Designing a minibinder against the strand edge of a Mitsuokella porin

The edge of a beta sheet poses two chemical problems at once. Its backbone amides and carbonyls need hydrogen-bond partners, while the side chains on either face need neighbors of suitable shape and polarity. Our target, a porin from Mitsuokella, offered such an edge, rich in phenylalanine and bordered by charged residues. Whenever I speak of an effect on binding, or of a structure, I mean something computed and not measured.

The target sequence was: MLNGTAGKLYGGAAYRHFSSAAFTRINDDASSDDANLWSVGAGYKFDRNWDLSGAYAKNTEADTNATAHNIQLNYKGAQKANKGSWGAYTAYRYMGQNVAFAPLYEMFLTDSGMNNVKGWEVGAEYIPFTNVMSKIQYFNGKKLDSDRDAEGLFGQVNFFF

The starting minibinder, 63 residues long, was: QPHPPDPDKNQVTVRIKPIKEGDKRKVKAEVEINPKDPEDPEKILKLALATAAIMLAIFDSFQ

Folding the sequences together gives this model.
Amino acid sequence: MLNGTAGKLYGGAAYRHFSSAAFTRINDDASSDDANLWSVGAGYKFDRNWDLSGAYAKNTEADTNATAHNIQLNYKGAQKANKGSWGAYTAYRYMGQNVAFAPLYEMFLTDSGMNNVKGWEVGAEYIPFTNVMSKIQYFNGKKLDSDRDAEGLFGQVNFFF
Amino acid sequence: QPHPPDPDKNQVTVRIKPIKEGDKRKVKAEVEINPKDPEDPEKILKLALATAAIMLAIFDSFQ
Repeated sequence: MLNGTAGKLYGGAAYRHFSSAAFTRINDDASSDDANLWSVGAGYKFDRNWDLSGAYAKNTEADTNATAHNIQLNYKGAQKANKGSWGAYTAYRYMGQNVAFAPLYEMFLTDSGMNNVKGWEVGAEYIPFTNVMSKIQYFNGKKLDSDRDAEGLFGQVNFFF
Repeated sequence: QPHPPDPDKNQVTVRIKPIKEGDKRKVKAEVEINPKDPEDPEKILKLALATAAIMLAIFDSFQ
């Protein structure tokens, strides 16, 4: 994995190969047995409030649904030490089933088992008390193959002590 | 933005994920525990008890 920061610009790239047993075990929706996963991502911090980022991933061992990308715009950000701090984002997500565990930044879709989708996501995070962080995320989109609706809601609270 | 683990603190995370894919609906609920001292069995036990108390308080608030 390669990562770097240069002033306001940041980015990275990663490569990972999975054998058939390993890949099928971690992605049971995959249409292929092996994976060669390439990913790149970059972002830019315009100022302390605004951040734009994007990432792209590809499984070169798969014939279909073998790519993923996202573009995300962030506003502010919650900091667990700062009661009342908050942040929000909007993003476009496109994730083929054969890259479902690729390094797409913190997508609840991968964590929830939702894959092979495209659509829009919004989210927010808030610190109601020092060391308590709440987050809500909403995805609305479609399945890549069938064009049927795909919709997800994600709620989370972190307690630090 | 990502929120990395705090190595100086224990972390308990409660998640709920209602999902709709076509005609299928799923609800996934999770509790994740990240101890700051993963090699200390007494502290791990205390963290597990704290997690149970948090879950009971959350459950009680929805009654």

The binder's first strand ran along the target's last, pairing with its backbone from target Phe161 back toward Asp149. A binder helix covered target Phe159 and Phe161, and the binder's opening loop lay near target Lys80 and Met133. Each round mutated the best design so far, which I will call the working design, and was judged against it.

We begin with P18Y, which came out far ahead in the prediction and became the working design. The proline, in the binder's pairing strand, had rested against target Leu153 and shared a backbone hydrogen bond with it. Tyrosine kept only the backbone bond, while binder Ile19 replaced Arg15 against target Phe154. Proline lacks an amide hydrogen and fits poorly in sheets, so I infer that its removal mattered more than the new ring.

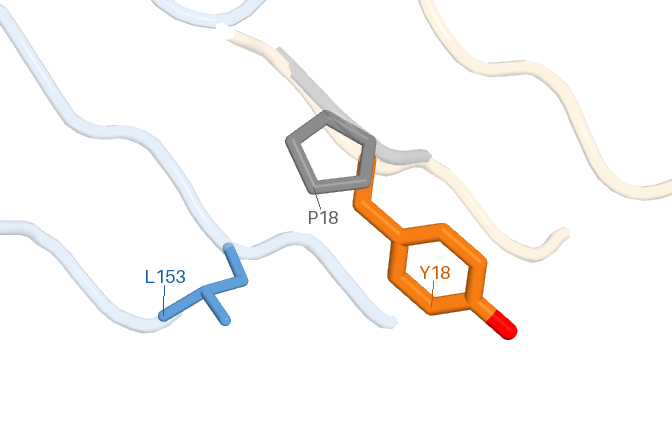
P18Y is shown beside target Leu153, with the old side chain gray, the new one orange and the target's residues blue. Each close-up shows one of several predicted models, with close polar atoms joined by dashes; the text counts only contacts that most of the models share.

Round two, V14F/I19R, left the prediction about level and was not kept. Binder Phe14 preserved the backbone bond to target Val157 and reached Phe159. Farther along the strand, Ile19 had touched target Ser112, Met114 and Phe154, whereas arginine met Gly113 and Met114 and hydrogen-bonded to the Ser112 backbone. These new contacts brought no net advantage.

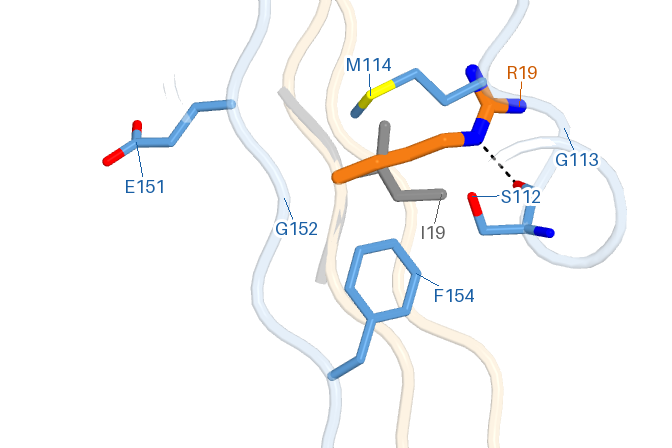
I19R is shown with target Ser112, Gly113, Met114 and Phe154.

With R15G/E21Q in round three, the calculation showed no real preference, and the working design stood. Glycine gave up the hydrogen bond from binder Arg15 to target Gln156, and Gln21 replaced a salt bridge to target Lys143 with a hydrogen bond. New contacts from binder Gln11 and Thr13 to target Asn158 may have compensated.

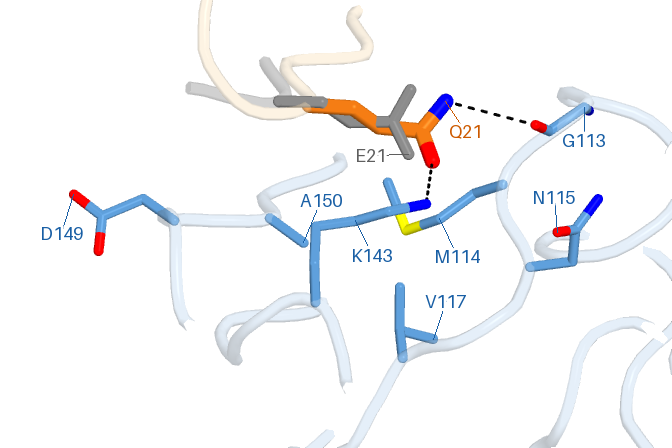
E21Q is shown among target Met114, Lys143 and Asp149.

Round four brought V12I/Y18A, which was predicted to stabilize the complex, and both mutations were carried forward. Binder Val12 had leaned on target Phe161, and the larger isoleucine reached Phe159 too. In the binder's helix, Leu47 shifted to target Phe159 as Ile44 took over at Phe161. Ala18 kept the backbone bond to target Leu153. I cannot divide the credit, but the tyrosine ring appeared dispensable.

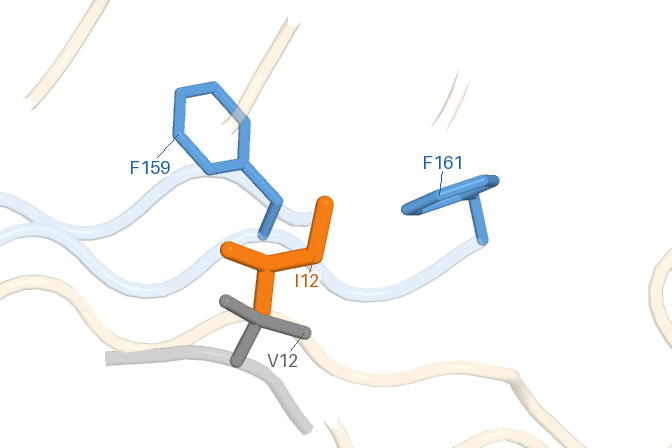
V12I is shown with target Phe159 and Phe161.

In round five, D6E/K20V was strongly disfavored by the calculation and was dropped. Binder Asp6, in the opening loop, had grazed target Lys80 and Phe160, while glutamate found no lasting partner. Nearby, binder His3 lost target Met133, and binder Lys9 lost Phe160 and Phe161. Val20 retained the strand's backbone bond to target Glu151. A loosened loop, the missing lysine or both could have been responsible.

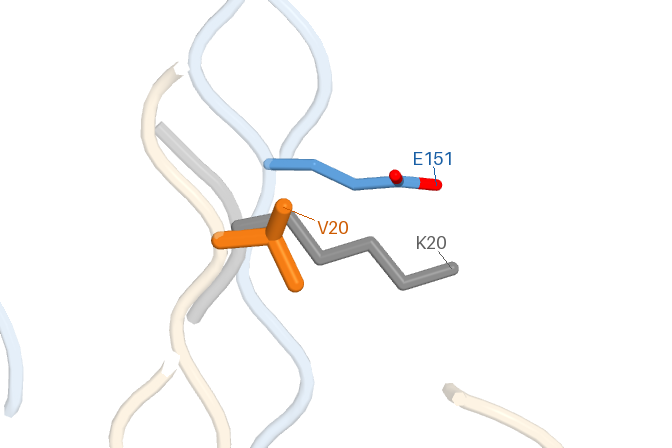
K20V is shown beside target Glu151.

I16V/I19V, in round six, made little predicted difference and was set aside. Both mutations trimmed a carbon from the pairing strand while preserving the beta branching that suits a sheet. Val16 still bonded to the backbone of target Gly155, and Val19 stayed against target Met114, though it lost Ser112.

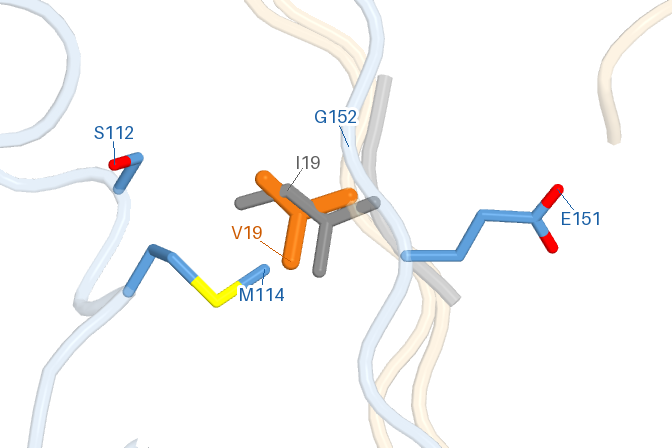
I19V is shown with target Ser112, Met114, Glu151 and Gly152.

Round seven tried K20M alone, and it came out behind in the prediction, so lysine stayed. Either residue made the backbone bond to target Glu151. The helix contacts shuffled, with binder Ile44 leaving target Phe161 and Thr51 leaving target Val157. A positive charge near that glutamate may have been useful, which would also fit the valine result, although Lys20 had shown no salt bridge at this stage.

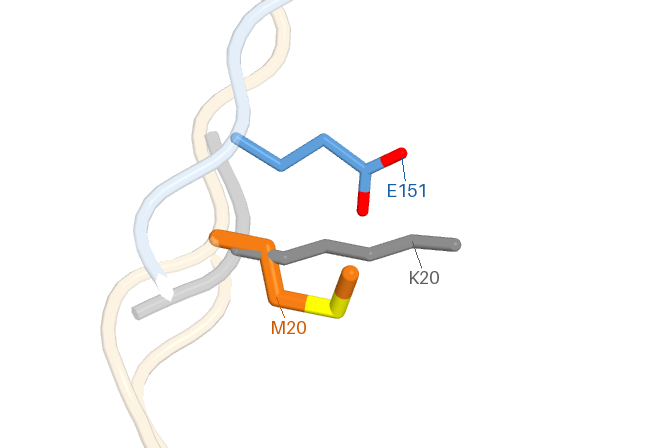
K20M is shown next to target Glu151.

Next came H3F/I16V, which the calculation favored, and round eight's pair entered the working design. In the opening loop, histidine had touched target Lys80, Met133 and Phe160. Phenylalanine lay instead against Glu125, Met133 and Asn158, while binder Val16 simply maintained the backbone bond to target Gly155. A nonpolar ring suits methionine, so I suspect the gain came from Phe3, but it was never tested alone.

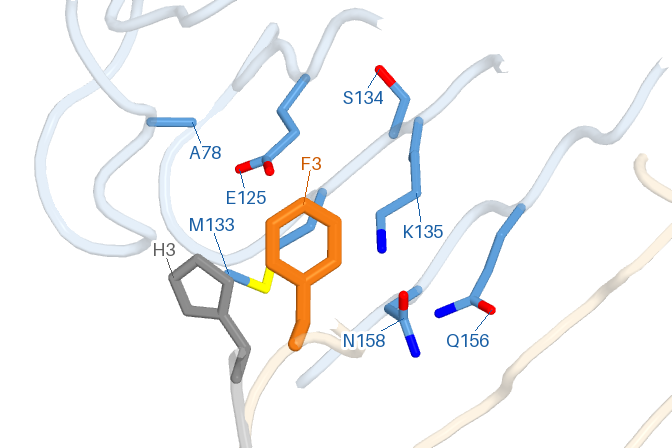
H3F is shown among target Glu125, Met133 and Asn158.

Round nine, Q1G/D40G, finished roughly even in the prediction and was not adopted. The backbone of binder Gln1 had hydrogen-bonded to target Glu106 and Lys135, whereas glycine only brushed Asp111. In the helix, Asp40 had no persistent target partner, and Gly40 scarcely reached target Phe161. Neither original side chain seemed essential.

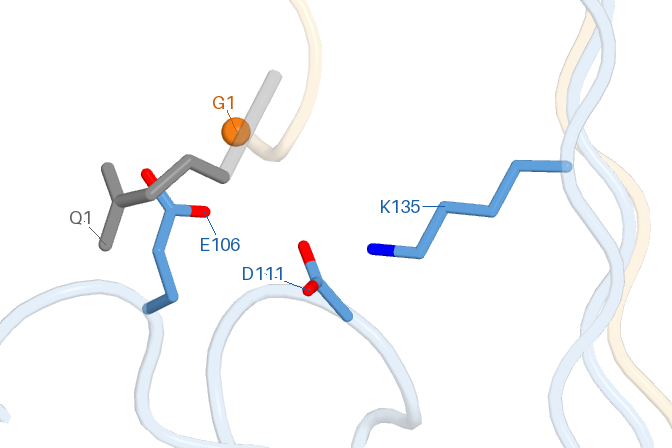
Q1G is shown with target Glu106, Asp111 and Lys135.

The tenth round, K17W/I19V, was neither favored nor disfavored, and the working design was unchanged. Binder Lys17, in the pairing strand, had formed a salt bridge with target Asp111 and lain along Ser112 and Phe154. Tryptophan kept those neighbors and added Phe108, at the cost of the charge pair. Val19, like the isoleucine before it, touched target Met114. Gains and losses may have cancelled.

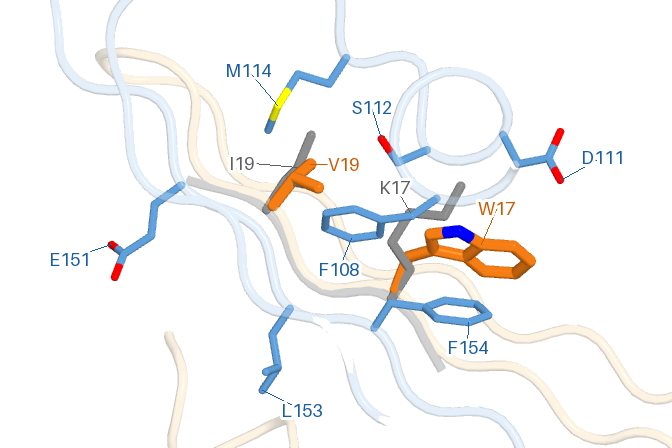
K17W/I19V is shown with target Phe108, Asp111, Ser112, Met114 and Phe154.

P5A/V14A, in round eleven, was predicted to destabilize the complex and was discarded. Loop position 5 had no regular target contact as either residue, and Ala14 kept the backbone bond to target Val157. Binder Lys17 lost target Ser112, but the contacts explained little. Alanine is more flexible than proline and a poorer strand former than valine, so either mutation might have weakened the binder's own shape.

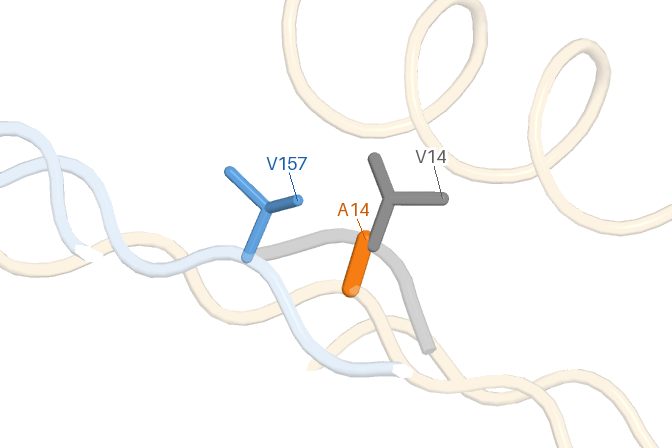
V14A is shown beside target Val157.

Round twelve combined K17W/P41V, which came out ahead in the prediction and became the working design. Tryptophan again exchanged the salt bridge for broad contact with target Phe108, Asp111, Ser112 and Phe154. Helix position 41 made no sustained target contact before or after, though nearby Ile44 replaced Ile12 against target Phe159. Since tryptophan had brought no gain alongside I19V, its companion seemed to matter. Removing proline may have helped the helix, or retaining Ile19 may have let the tryptophan pay off.

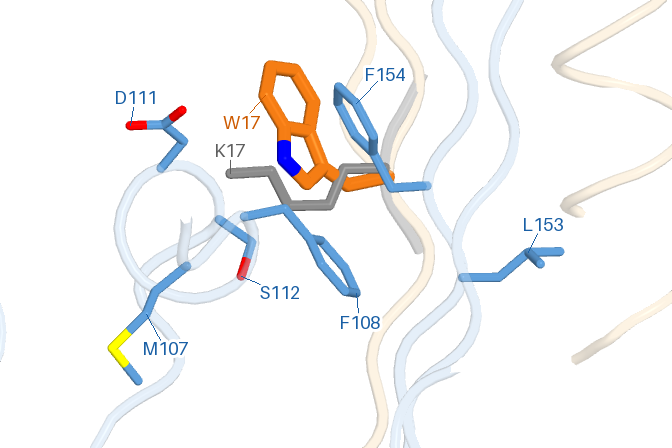
K17W is shown among target Phe108, Asp111, Ser112 and Phe154.

In round thirteen, V14F/R15M fell behind in the prediction and went no further. Methionine stayed against target Phe154 and Gln156 but lost arginine's hydrogen bond to the latter. Phe14 again reached target Phe159, this time as binder Ile44 and Leu47 lost that ring and Thr51 lost target Val157. The bulky phenylalanine may have competed with the helix. Still, both positions had tolerated change earlier, so the cost probably depended on context.

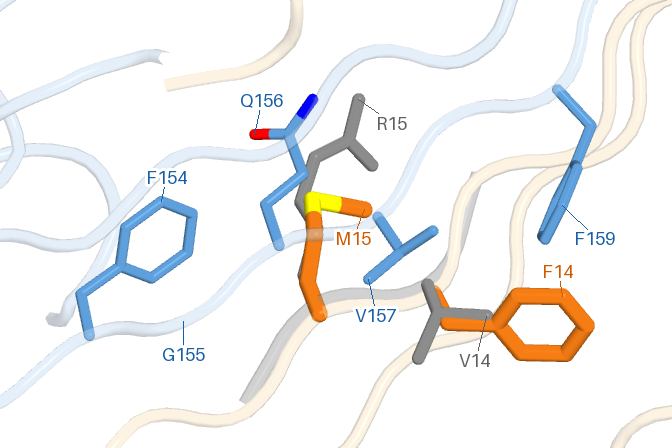
V14F/R15M is shown with target Phe154, Gln156, Val157 and Phe159.

Round fourteen made one mutation, F59Y, which was predicted to destabilize the complex greatly and was rejected. From the helix, Phe59 had covered target Leu153, Phe154 and Gly155. Tyrosine held no consistent contact, and binder Phe62 also lost target Tyr138 and Glu151. Glycine leaves room for a ring to lie close against a sheet, and I infer that this snug site could not accommodate a hydroxyl needing space and a polar partner.

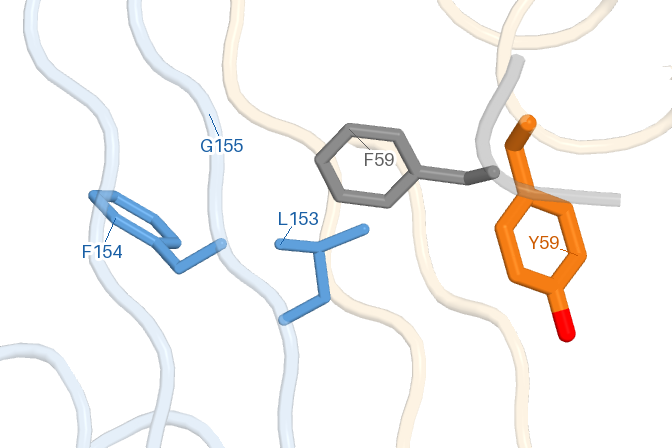
F59Y is shown with target Leu153, Phe154 and Gly155.

For Q11A/L47I, round fifteen, the prediction hardly moved, and neither mutation was retained. Alanine touched target Phe160 from the strand, as glutamine had. In the helix, Leu47 had rested on target Phe159, while isoleucine merely skimmed Phe161. Binder Ile44 also left Phe159, but Ile12 returned to it, perhaps making up the difference.

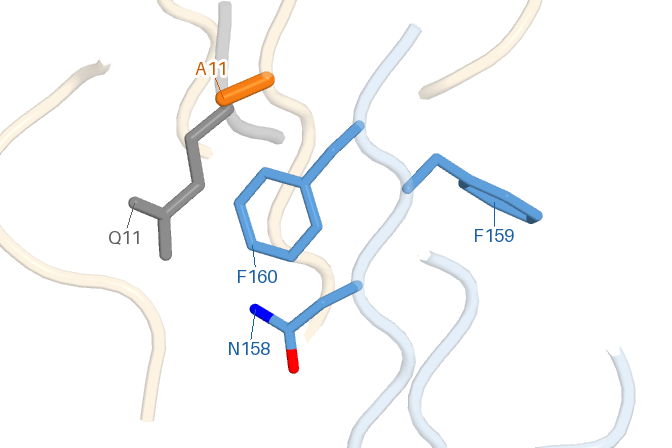
Q11A is shown with target Asn158, Phe159 and Phe160.

Round sixteen, Q1G/E21D, ended in a computed near tie, leaving the working design in place. Binder position 1 had little involvement with the target either way. Asp21, though shorter than glutamate, preserved the salt bridge to target Lys143 and also touched Met114, so either acid appeared to serve.

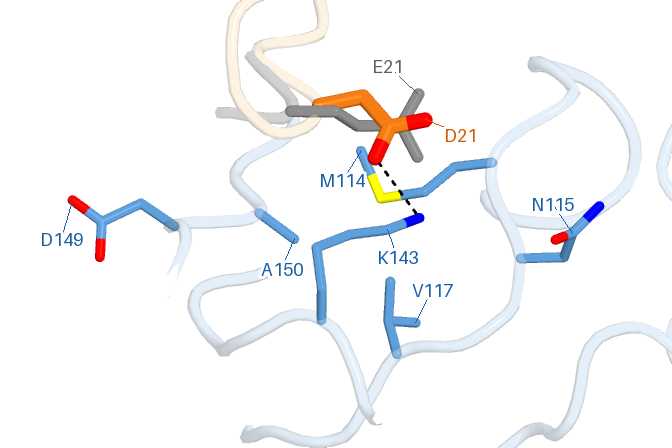
E21D is shown among target Met114, Lys143 and Asp149.

Round seventeen tested Q11A by itself, which was about neutral in the calculation and was not kept. Contact with target Phe160 again survived, suggesting that the glutamine's amide contributed little. Binder Ile12 also replaced Ile44 at target Phe159 again, so that shift had not required L47I.

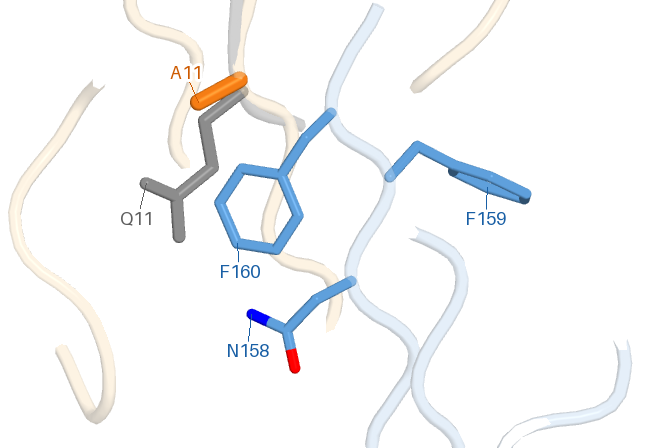
Q11A is shown beside target Phe160, with Asn158 and Phe159.

The best design overall was therefore the one from round twelve, carrying H3F/V12I/I16V/K17W/P18A/P41V relative to the start. It came out far ahead of the starting design in the prediction, and its interface was modelled with confidence.

Its sequence was: QPFPPDPDKNQITVRVWAIKEGDKRKVKAEVEINPKDPEDVEKILKLALATAAIMLAIFDSFQ

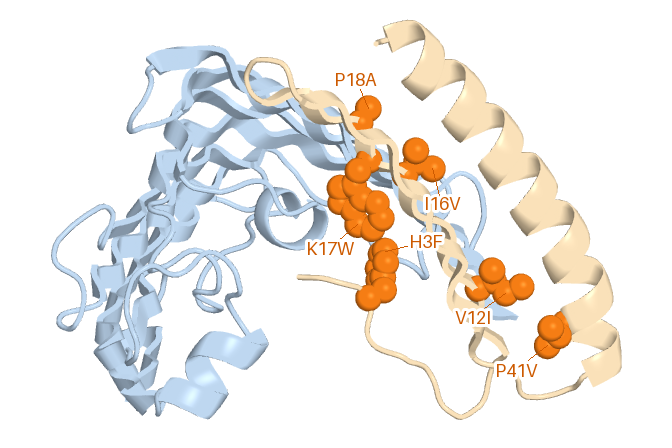
The whole final complex is shown with the target pale blue, the binder pale orange and the side chains that differ from the start as orange spheres.

So what did this target want from a binder? The predictions favored a strand whose even positions, from 10 to 22, paired with the target's backbone. Beta-branched residues served at 12, 14 and 16, and alanine sufficed at 18. On the strand's other face, the best design placed Trp17 by target Phe108 and Phe154, a choice favored only together with Val41. Its Arg15 hydrogen-bonded to target Gln156 and its Glu21 paired with target Lys143, though neither appeared indispensable.

Around that strand, the predictions favored largely nonpolar cover: binder Phe3 near target Met133, helix residues Ile44, Leu47 and Thr51 over target Val157, Phe159 and Phe161, and especially Phe59 over target Gly155. They argued against proline at binder position 18, a hydroxyl on the ring at 59 and a nonpolar replacement for Lys20. The pairs D6E/K20V, P5A/V14A and V14F/R15M were also disfavored, though the cost of each could not be assigned to a single mutation.